# Designing a minibinder against acyl-coenzyme A thioesterase 13

The target is acyl-coenzyme A thioesterase 13 from Brassicaceae, or possibly one domain of it.

Target sequence: MFLFILEGLQVIHVGRGIVRCKLTVTHHVLNEDGTLHTAAIGVLMELMGAIAIYSAGGSHTSVDLNYSLYSTAKIQEEIKIEARVVGKRSENLNSAIIEIRREYEEELIATGRLWMSLLKTPFSLNVKHNGVDQVSKL

Starting binder, a three-helix protein of 64 residues: DLAELLNSVIDILKKVAKSGDPSREAIEDVIASVRKVLEEFDIDDEDDRLLIFYILSMAERHLQ

Predicted starting complex, target first:
């Protein structure tokens, strides 16, 4: 699912604590009824929320994701996604709100909030244990 | 520009999704391509490097 989401994804803007993307709904991310899969929305929200939180600084790990669905999207529809950090920056928990809308009508498709925990482990130790052995083979 | 960097990494990862090849050689090619992109963008910012690493971790998790 994650790699299939990337097929239709384009990053439009990244600022400090904000990201805007456009997604064209492709064949690989559909339910049987031809609508954007609920699991794809969840993956999209985690990715966009993490980009926003990382763009404000610090390595983080996801601890909670909540989202609500109000509408859906069909193949070849363009949707826009905005994720932004909300609240005062914390040394523990930081969050982003994610909104997914139709490109042209701006109809709200989904909203979510991602909570991430700041990783306080020294950078060199964290990279070595959490990803260097696995990512170095990528 | 961080948006351009992210789109470049996304383009590399799209090739893996299109091929569907989980081989060691394909994975090594992705790593080499991402390193090349990081060098071409002259990325010195630790936070930007951590973000790219996080995205690669997500990609790896969903390959397995």
């Amino acid at each position: 699912m994650f790699l299939f989401i990337l097929e239709g994804l384009q990053v439009i803007h990244v600022g400090r604590g904000i990201v805007r993307c456009k997604l064209t709904v492709t064949h690989h991310v559909l339910n049987e009824d031809g609508t954007l899969h609920t699991a794809a929305i969840g993956v999209l929200m985690e990715l966009m929320g993490a980009i926003a939180i990382y763009s404000a600084g610090g390595s983080h790990t996801s601890v909670d994701l909540n989202y609500s669905l109000y509408s859906t999207a069909k193949i070849q529809e363009e949707i826009k996604i905005e994720a932004r950090v909300v609240g005062k920056r914390s040394e523990n928990l930081n969050s982003a709100i994610i909104e997914i809308r139709r490109e042209y009508e701006e109809e709200l498709i989904a909203t979510g909030r991602l909570w991430m925990s700041l990783l306080k482990t020294p950078f060199s130790l964290n990279v070595k244990h959490n990803g260097v052995d696995q990512v170095s083979k990528l | 520009d961080l948006a351009e960097l992210l789109n470049s990494v996304i383009d590399i990862l799209k090739k893996v999704a299109k091929s569907g090849d989980p081989s060691r050689e394909a994975i090594e090619d992705v790593i080499a391509s991402v390193r090349k992109v990081l060098e071409e963008f002259d990325i010195d910012d630790e936070d930007d490097r951590l973000l790219i690493f996080y995205i690669l971790s997500m990609a790896e998790r969903h390959l397995q």

The site spans two largely hydrophobic target helices, one bearing Phe2, Leu3 and Leu6, the other Leu47, Ile51 and Tyr54. A strand around Val11 and the target's C-terminal region border them.

All structures and binding effects here are computed, not measured. Each mutant is built from the best design so far, called the reference, and replaces it only if predicted to bind better.

## 1. K14R

Binder Lys14 rests against target Leu6 and Glu7. When K14R is introduced, the predicted complex is about as tight as before. Arginine hydrogen-bonds to the backbone of target Leu6, Glu7 and Leu9, but the pose shifts and binder Arg61 loses its salt bridge to target Glu46, perhaps cancelling the gain.

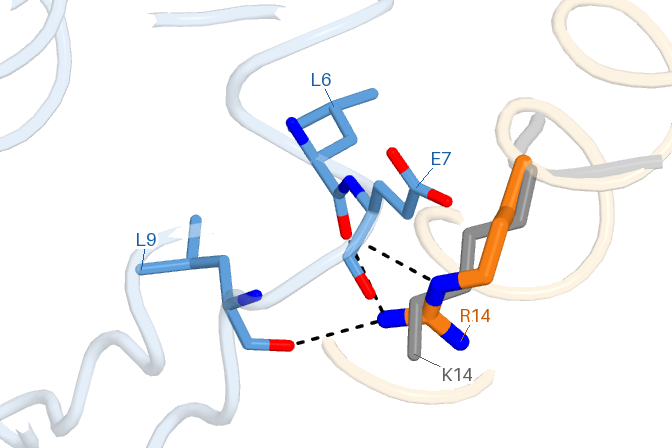
K14R beside target Leu6, Glu7 and Leu9, with the old side chain gray, the new one orange and target residues blue. Each close-up shows one of several predicted models, with close polar atoms joined by dashes; a bond that most other predictions lack is treated as absent in the text.

## 2. E46P

Binder Glu46, in helix 3, makes no lasting target contact. Computed for E46P: essentially unaltered binding. Proline makes none either, though the pose shifts. It may be tolerated because it sits near the start of the helix.

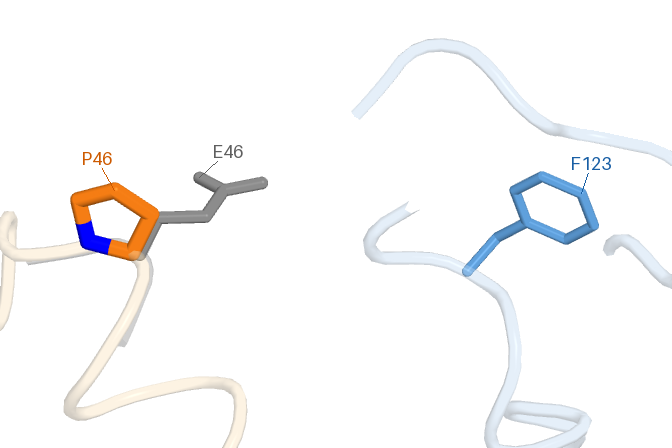
E46P, shown with target Phe123.

## 3. N7E+L56P+L63F

Binder Asn7 hydrogen-bonds to the backbone of target Val11, while Leu56 and Leu63 touch target Val135 and Leu3. For the binder carrying N7E+L56P+L63F, predicted association is strongly disfavored. No reliable pose emerges. Proline in the middle of helix 3 is a plausible culprit, though its effect is not isolated.

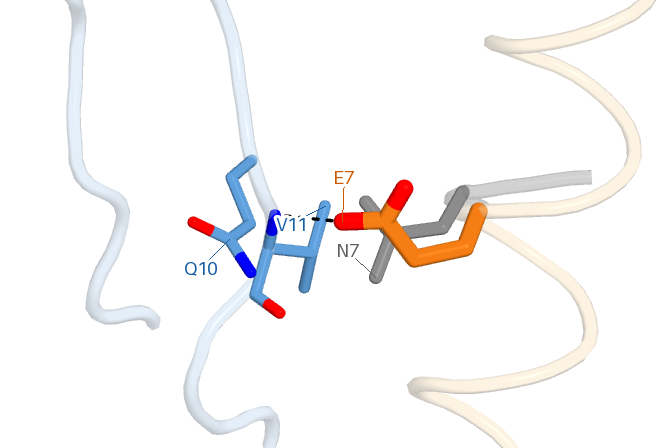
N7E with target Gln10 and Val11.

## 4. L2I

Here L2I is examined, at a binder leucine touching target Val14. Predicted binding is practically unaffected. Isoleucine keeps that contact, suggesting that either aliphatic shape serves.

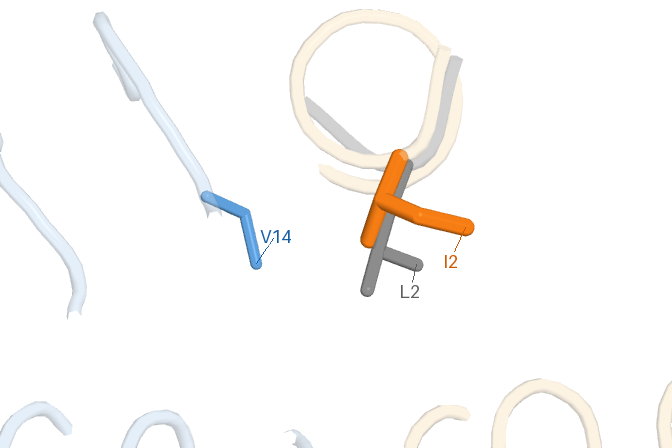
L2I beside target Val14.

## 5. N7I+A17F+E28D

Binder Asn7 bonds to target Val11, Ala17 meets target Leu3, and Glu28 has no steady partner. When N7I+A17F+E28D is introduced, the modelled complex is far weaker. The pose shifts, Phe17 additionally reaches target Phe4, and Asp28 hardly engages. Ile7 still touches target Val11, but its nonpolar side chain cannot hydrogen-bond, which may contribute to the loss.

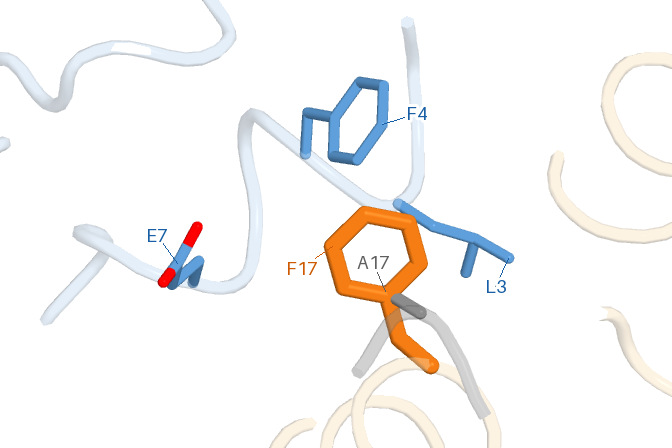
A17F with target Leu3, Phe4 and Glu7.

## 6. A3L+K14R+Y54R

Binder Ala3 grazes the target strand, Lys14 meets target Leu6 and Glu7, and Tyr54 lies against target Ala50, Tyr54 and Met116. Computed for A3L+K14R+Y54R: weaker binding. Yet Leu3 settles onto the strand, Arg14 makes its backbone bonds, and Arg54 forms a salt bridge with target Glu46. Since K14R alone is neutral, lost aromatic packing at position 54 is a likely cost, although A3L may share responsibility.

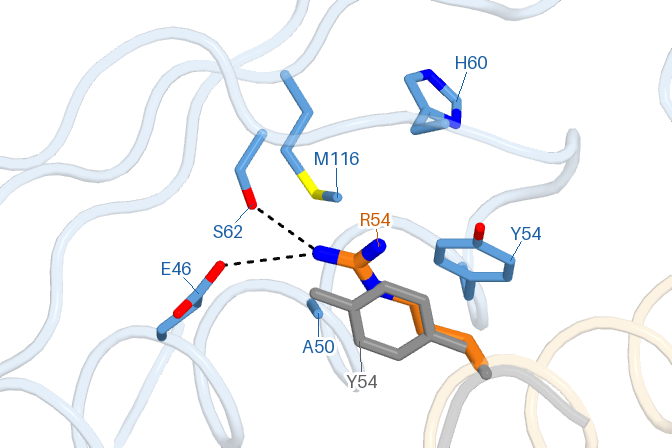
Y54R among target Glu46, Ala50, Tyr54, Ser62 and Met116.

## 7. E60I

Binder Glu60, in helix 3, contacts target Gln134 and Leu138. With E60I, predicted association is favored, and this mutant becomes the reference. Ile60 only brushes target Leu125, so its own contacts explain little. The pose shifts, bringing binder Leu38 and Phe53 onto target Leu138, and binder Ile55 onto target Ile51. Removing a charge may let the target's tail settle against a more hydrophobic surface.

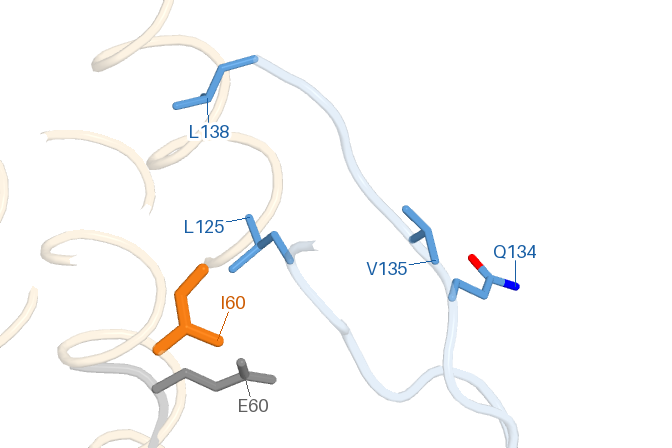
E60I with target Leu125, Gln134, Val135 and Leu138.

## 8. L6F+L13E+L51H

Here L6F+L13E+L51H is examined. Binder Leu6 touches target Val11, Leu13 touches target Leu6, and Leu51 meets target Ile51 and Tyr54. Predicted binding is greatly diminished, and the binder cannot be placed with confidence. Putting bulk, charge and polarity in place of these leucines probably spoils the hydrophobic face.

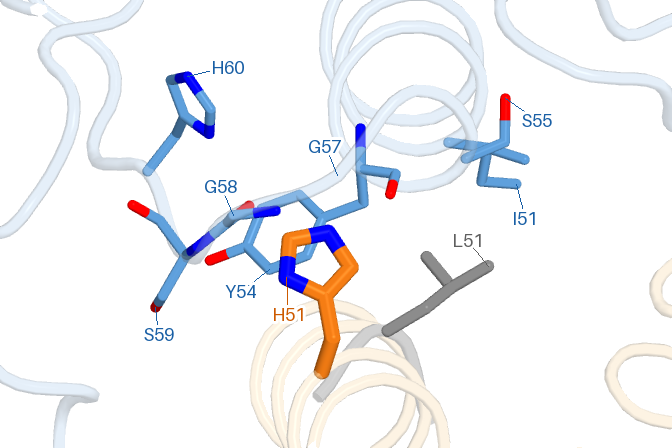
L51H laid onto the reference pose, near target Ile51, Tyr54 and Ser55.

## 9. L51E+Y54D+S57V

Binder Leu51 and Tyr54 cover the target helix around Ala50, Ile51 and Tyr54, while binder Ser57 skims target Phe123 and Leu125. When L51E+Y54D+S57V is introduced, the predicted complex is far weaker. There is no trustworthy pose to inspect, but burying two carboxylates against a nonpolar surface should be costly.

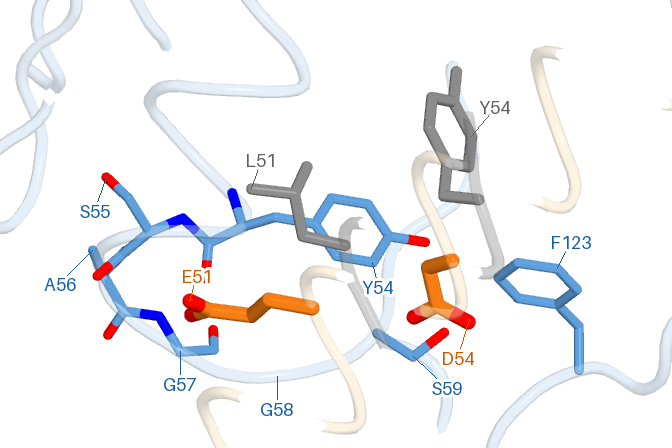
Y54D and L51E laid onto the reference pose, near target Tyr54, Ser55 and Phe123.

## 10. D47N

Binder Asp47 touches target Gly57 and hydrogen-bonds to the backbone of target Gly58. Computed for D47N: little change in binding. Asparagine preserves both interactions, so this loop appears to accept a small polar partner with or without a charge.

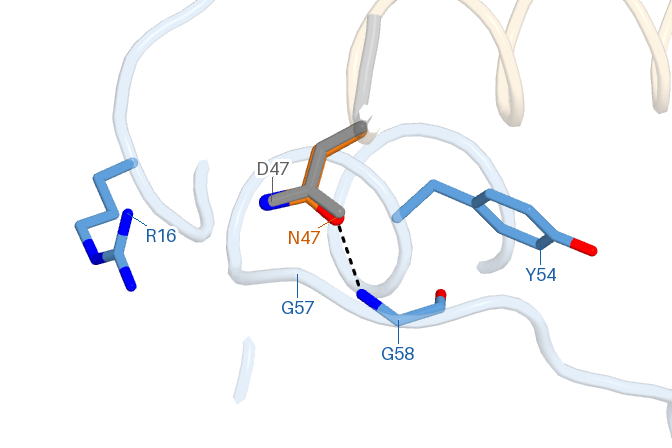
D47N with target Arg16, Tyr54, Gly57 and Gly58.

## 11. M58A

Binder Met58 leans on target Phe2. For the binder carrying M58A, predicted association is on par with the reference. Alanine still reaches that ring, suggesting that the longer side chain adds little.

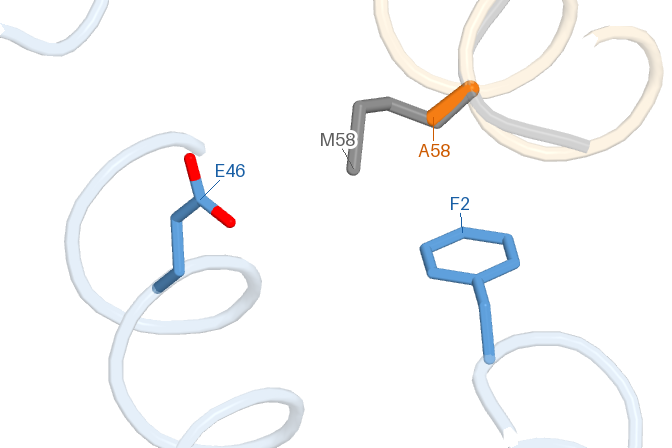
M58A near target Phe2 and Glu46.

## 12. K14R+I52V+F53R

Here K14R+I52V+F53R is examined. Binder Lys14 meets target Leu6 and Glu7, Ile52 grazes target Leu138, and Phe53 contacts target Phe123, Leu125 and Ser136 through Leu138. Predicted binding is enhanced, and all three mutations enter the reference.

Arg14 again bonds to the target backbone, and Val52 remains peripheral. Arg53 hydrogen-bonds to the backbone of target Phe123 while retaining much of the old packing. Arginine may suit both sites because it combines a nonpolar stem with a hydrogen-donating tip. K14R alone was neutral in the starting design, however, and no single mutation can be credited.

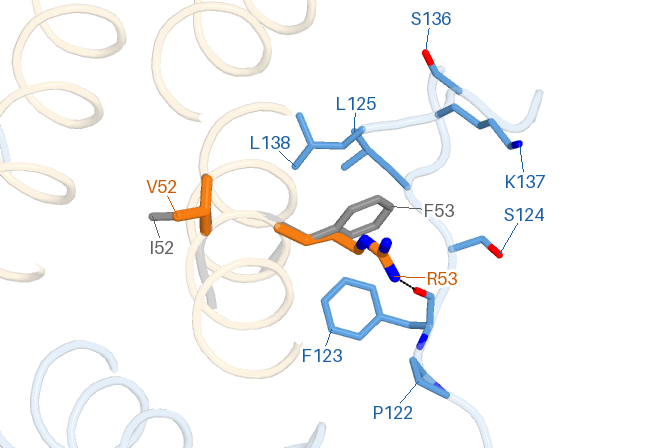
F53R and I52V with target Phe123, Leu125 and Leu138.

## 13. Y54W+M58E+H62A

Binder Tyr54 contacts target Ala50, Tyr54, Met116 and Phe123. Binder Met58 and His62 touch target Phe2, and the histidine also meets target Leu3. When Y54W+M58E+H62A is introduced, the predicted complex is tighter, making this the reference.

Trp54 gives up target Met116 but extends to target Glu46 and Leu47, and Ala62 retains target Leu3. Glu58 stays on target Phe2, close to the like charge of target Glu46. The broader indole ring plausibly outweighs that repulsion, though the mutations are not tested separately.

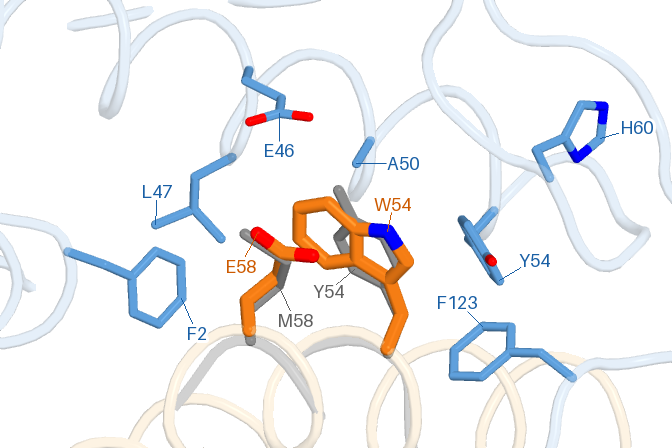
Y54W and M58E with target Phe2, Glu46, Leu47, Ala50, Tyr54 and Phe123.

## 14. I10K+R14K+I55F

Binder Ile10 touches target Leu6, Arg14 bonds to the nearby target backbone, and Ile55 scarcely reaches target Phe2 and Leu47. Computed for I10K+R14K+I55F: weaker binding. Lys10 gains a backbone bond to target Leu9, and Phe55 contacts target Phe2, Leu6 and Leu47. However, Lys14 lacks the arginine's hydrogen bonds, and binder Asp47 loses its bond to target Gly58. These losses, or a partly buried charge at position 10, may outweigh the gains.

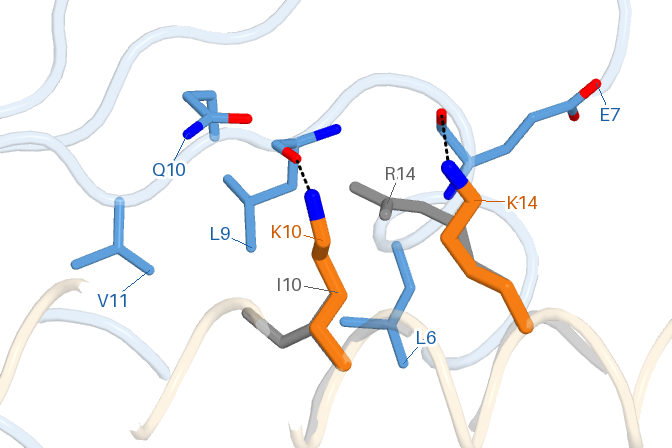
R14K and I10K with target Leu6, Glu7 and Leu9.

## 15. L38H+D47R+E58I

Binder Leu38 touches target Leu138, Asp47 holds the target's Gly57–Gly58 loop, and Glu58 meets target Phe2. With L38H+D47R+E58I, predicted association is strongly disfavored. Ile58 keeps its ring contact, but His38 lets go of the tail. Arg47 bonds to target Ser55 instead of Gly58 and approaches target Arg16. Charge repulsion and lost tail packing could both contribute.

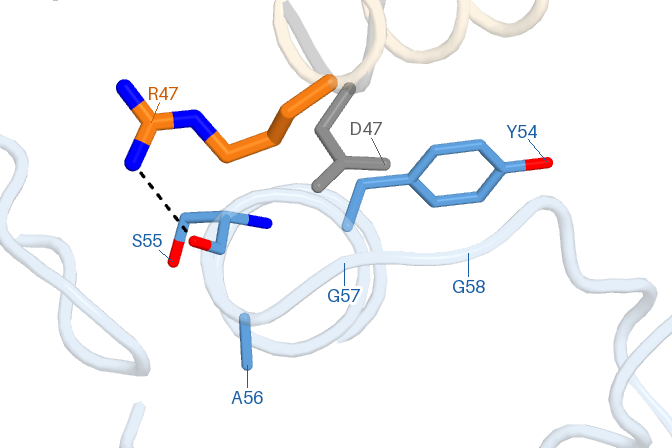
D47R beside target Tyr54 through Gly58.

## 16. N7T+R35W+W54N

Here N7T+R35W+W54N is examined. Binder Asn7 and Arg35 bond to the backbone of target Val11 and Lys137, respectively, and Trp54 spans the patch around target Ala50. Predicted binding falls sharply. Both backbone bonds disappear, although Trp35 finds target Leu138, and Asn54 retains only target Tyr54. Losing the large ring probably compounds the loss of those bonds.

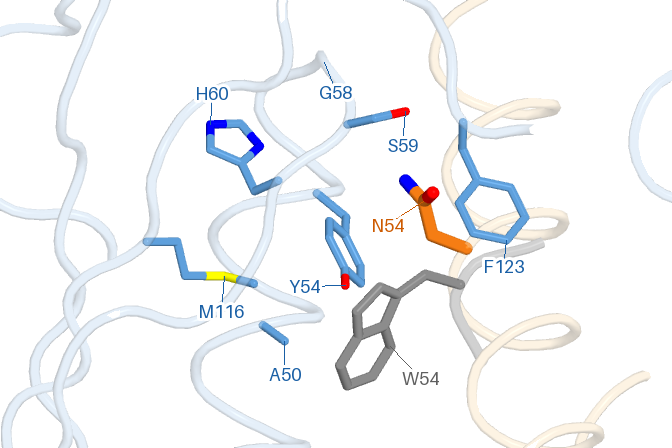
W54N with target Ala50, Tyr54, Met116 and Phe123.

## 17. I27E+S57F+A59I

Binder Ile27, Ser57 and Ala59 touch target Val127, Phe123 and Phe2, respectively. When I27E+S57F+A59I is introduced, the modelled complex is much weaker. Glu27 leaves its partner, Phe57 moves to target Val132, and Ile59 adds target Leu3 and Leu6. Binder Leu6 and Ile10 each lose a contact, suggesting that extra bulk on helix 3 displaces helix 1.

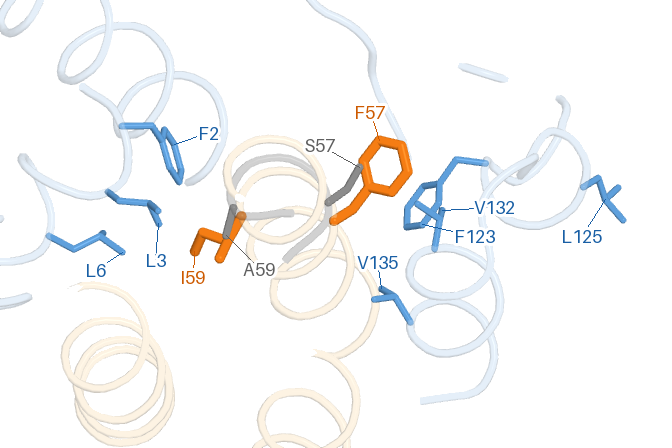
S57F and A59I with target Phe2, Leu3, Leu6, Phe123 and Val132.

## 18. L13E+L51V+R53T

Binder Leu13 touches target Leu6, Leu51 meets target Ile51 and Tyr54, and Arg53 engages target Phe123, Leu125 and Leu138. Computed for L13E+L51V+R53T: weaker binding. Glu13 sets a charge against target Leu6, Val51 misses target Ile51, and Thr53 loses both the backbone bond and target Leu138. Shorter reach and mismatched polarity are the likely costs.

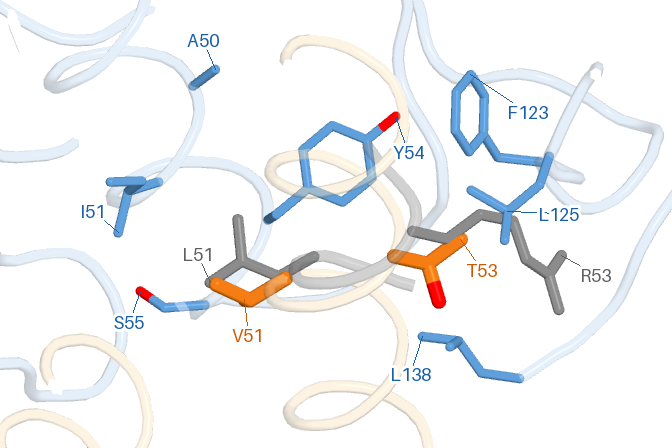
R53T and L51V with target Ile51, Tyr54, Phe123, Leu125 and Leu138.

## 19. I31V+L56V+E58K

Binder Ile31 skims the target's C-terminal region, Leu56 touches target Leu125 and Leu138, and Glu58 lies by target Phe2 and Glu46. For the binder carrying I31V+L56V+E58K, predicted association roughly matches the reference. Both valines contact target Leu138, and Lys58 forms a salt bridge with target Glu46. Lost contacts with target Val127 and His129 may offset this bridge, or it may simply be worth little.

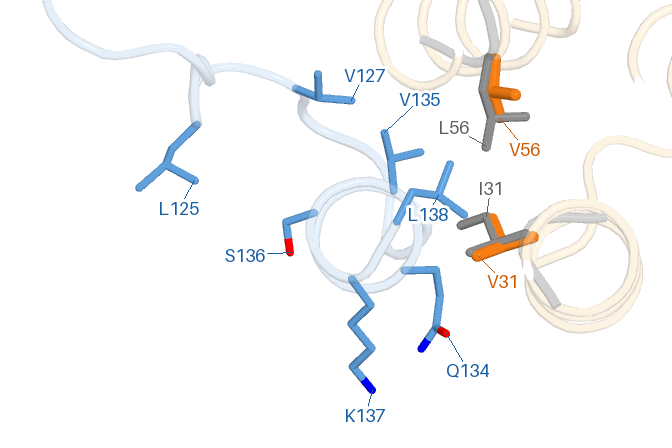
I31V and L56V with target Leu125, Val127, Gln134 and Leu138.

## What the target wants

The best design is mutant 13, carrying K14R+I52V+F53R+Y54W+M58E+E60I+H62A. It is predicted to bind far better than the start, with a confidently modelled interface.

Final sequence: DLAELLNSVIDILRKVAKSGDPSREAIEDVIASVRKVLEEFDIDDEDDRLLVRWILSEAIRALQ

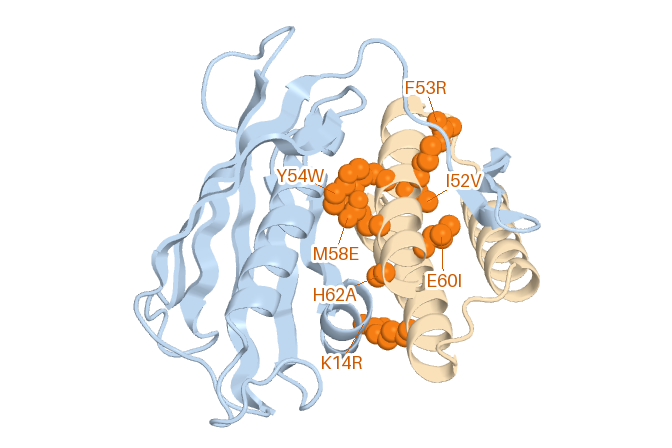
The final complex, with the target pale blue, the binder pale orange and side chains that differ from the start as orange spheres.

The predictions favor a hydrophobic center: a large aromatic at binder position 54, tryptophan in the best design, with Leu51 beside it and Leu6, Ile10 and Leu13 along helix 1. Toward the target's C-terminal region, they favor nonpolar binder residues at 27 and 38, and isoleucine over glutamate at 60, the only gain traced to a single mutation.

Around this center, they favor side chains that hydrogen-bond to the target backbone: binder Asn7, Arg14, Arg35, Arg53, and aspartate or asparagine at 47. Position 58 is permissive, even of opposite charges.

The warnings come from combined mutations and are therefore less certain. The predictions argue against charges on the hydrophobic face, arginine at 47, shortened side chains at 51, 53 and 54, extra bulk at 57 and 59, and proline in the middle of helix 3.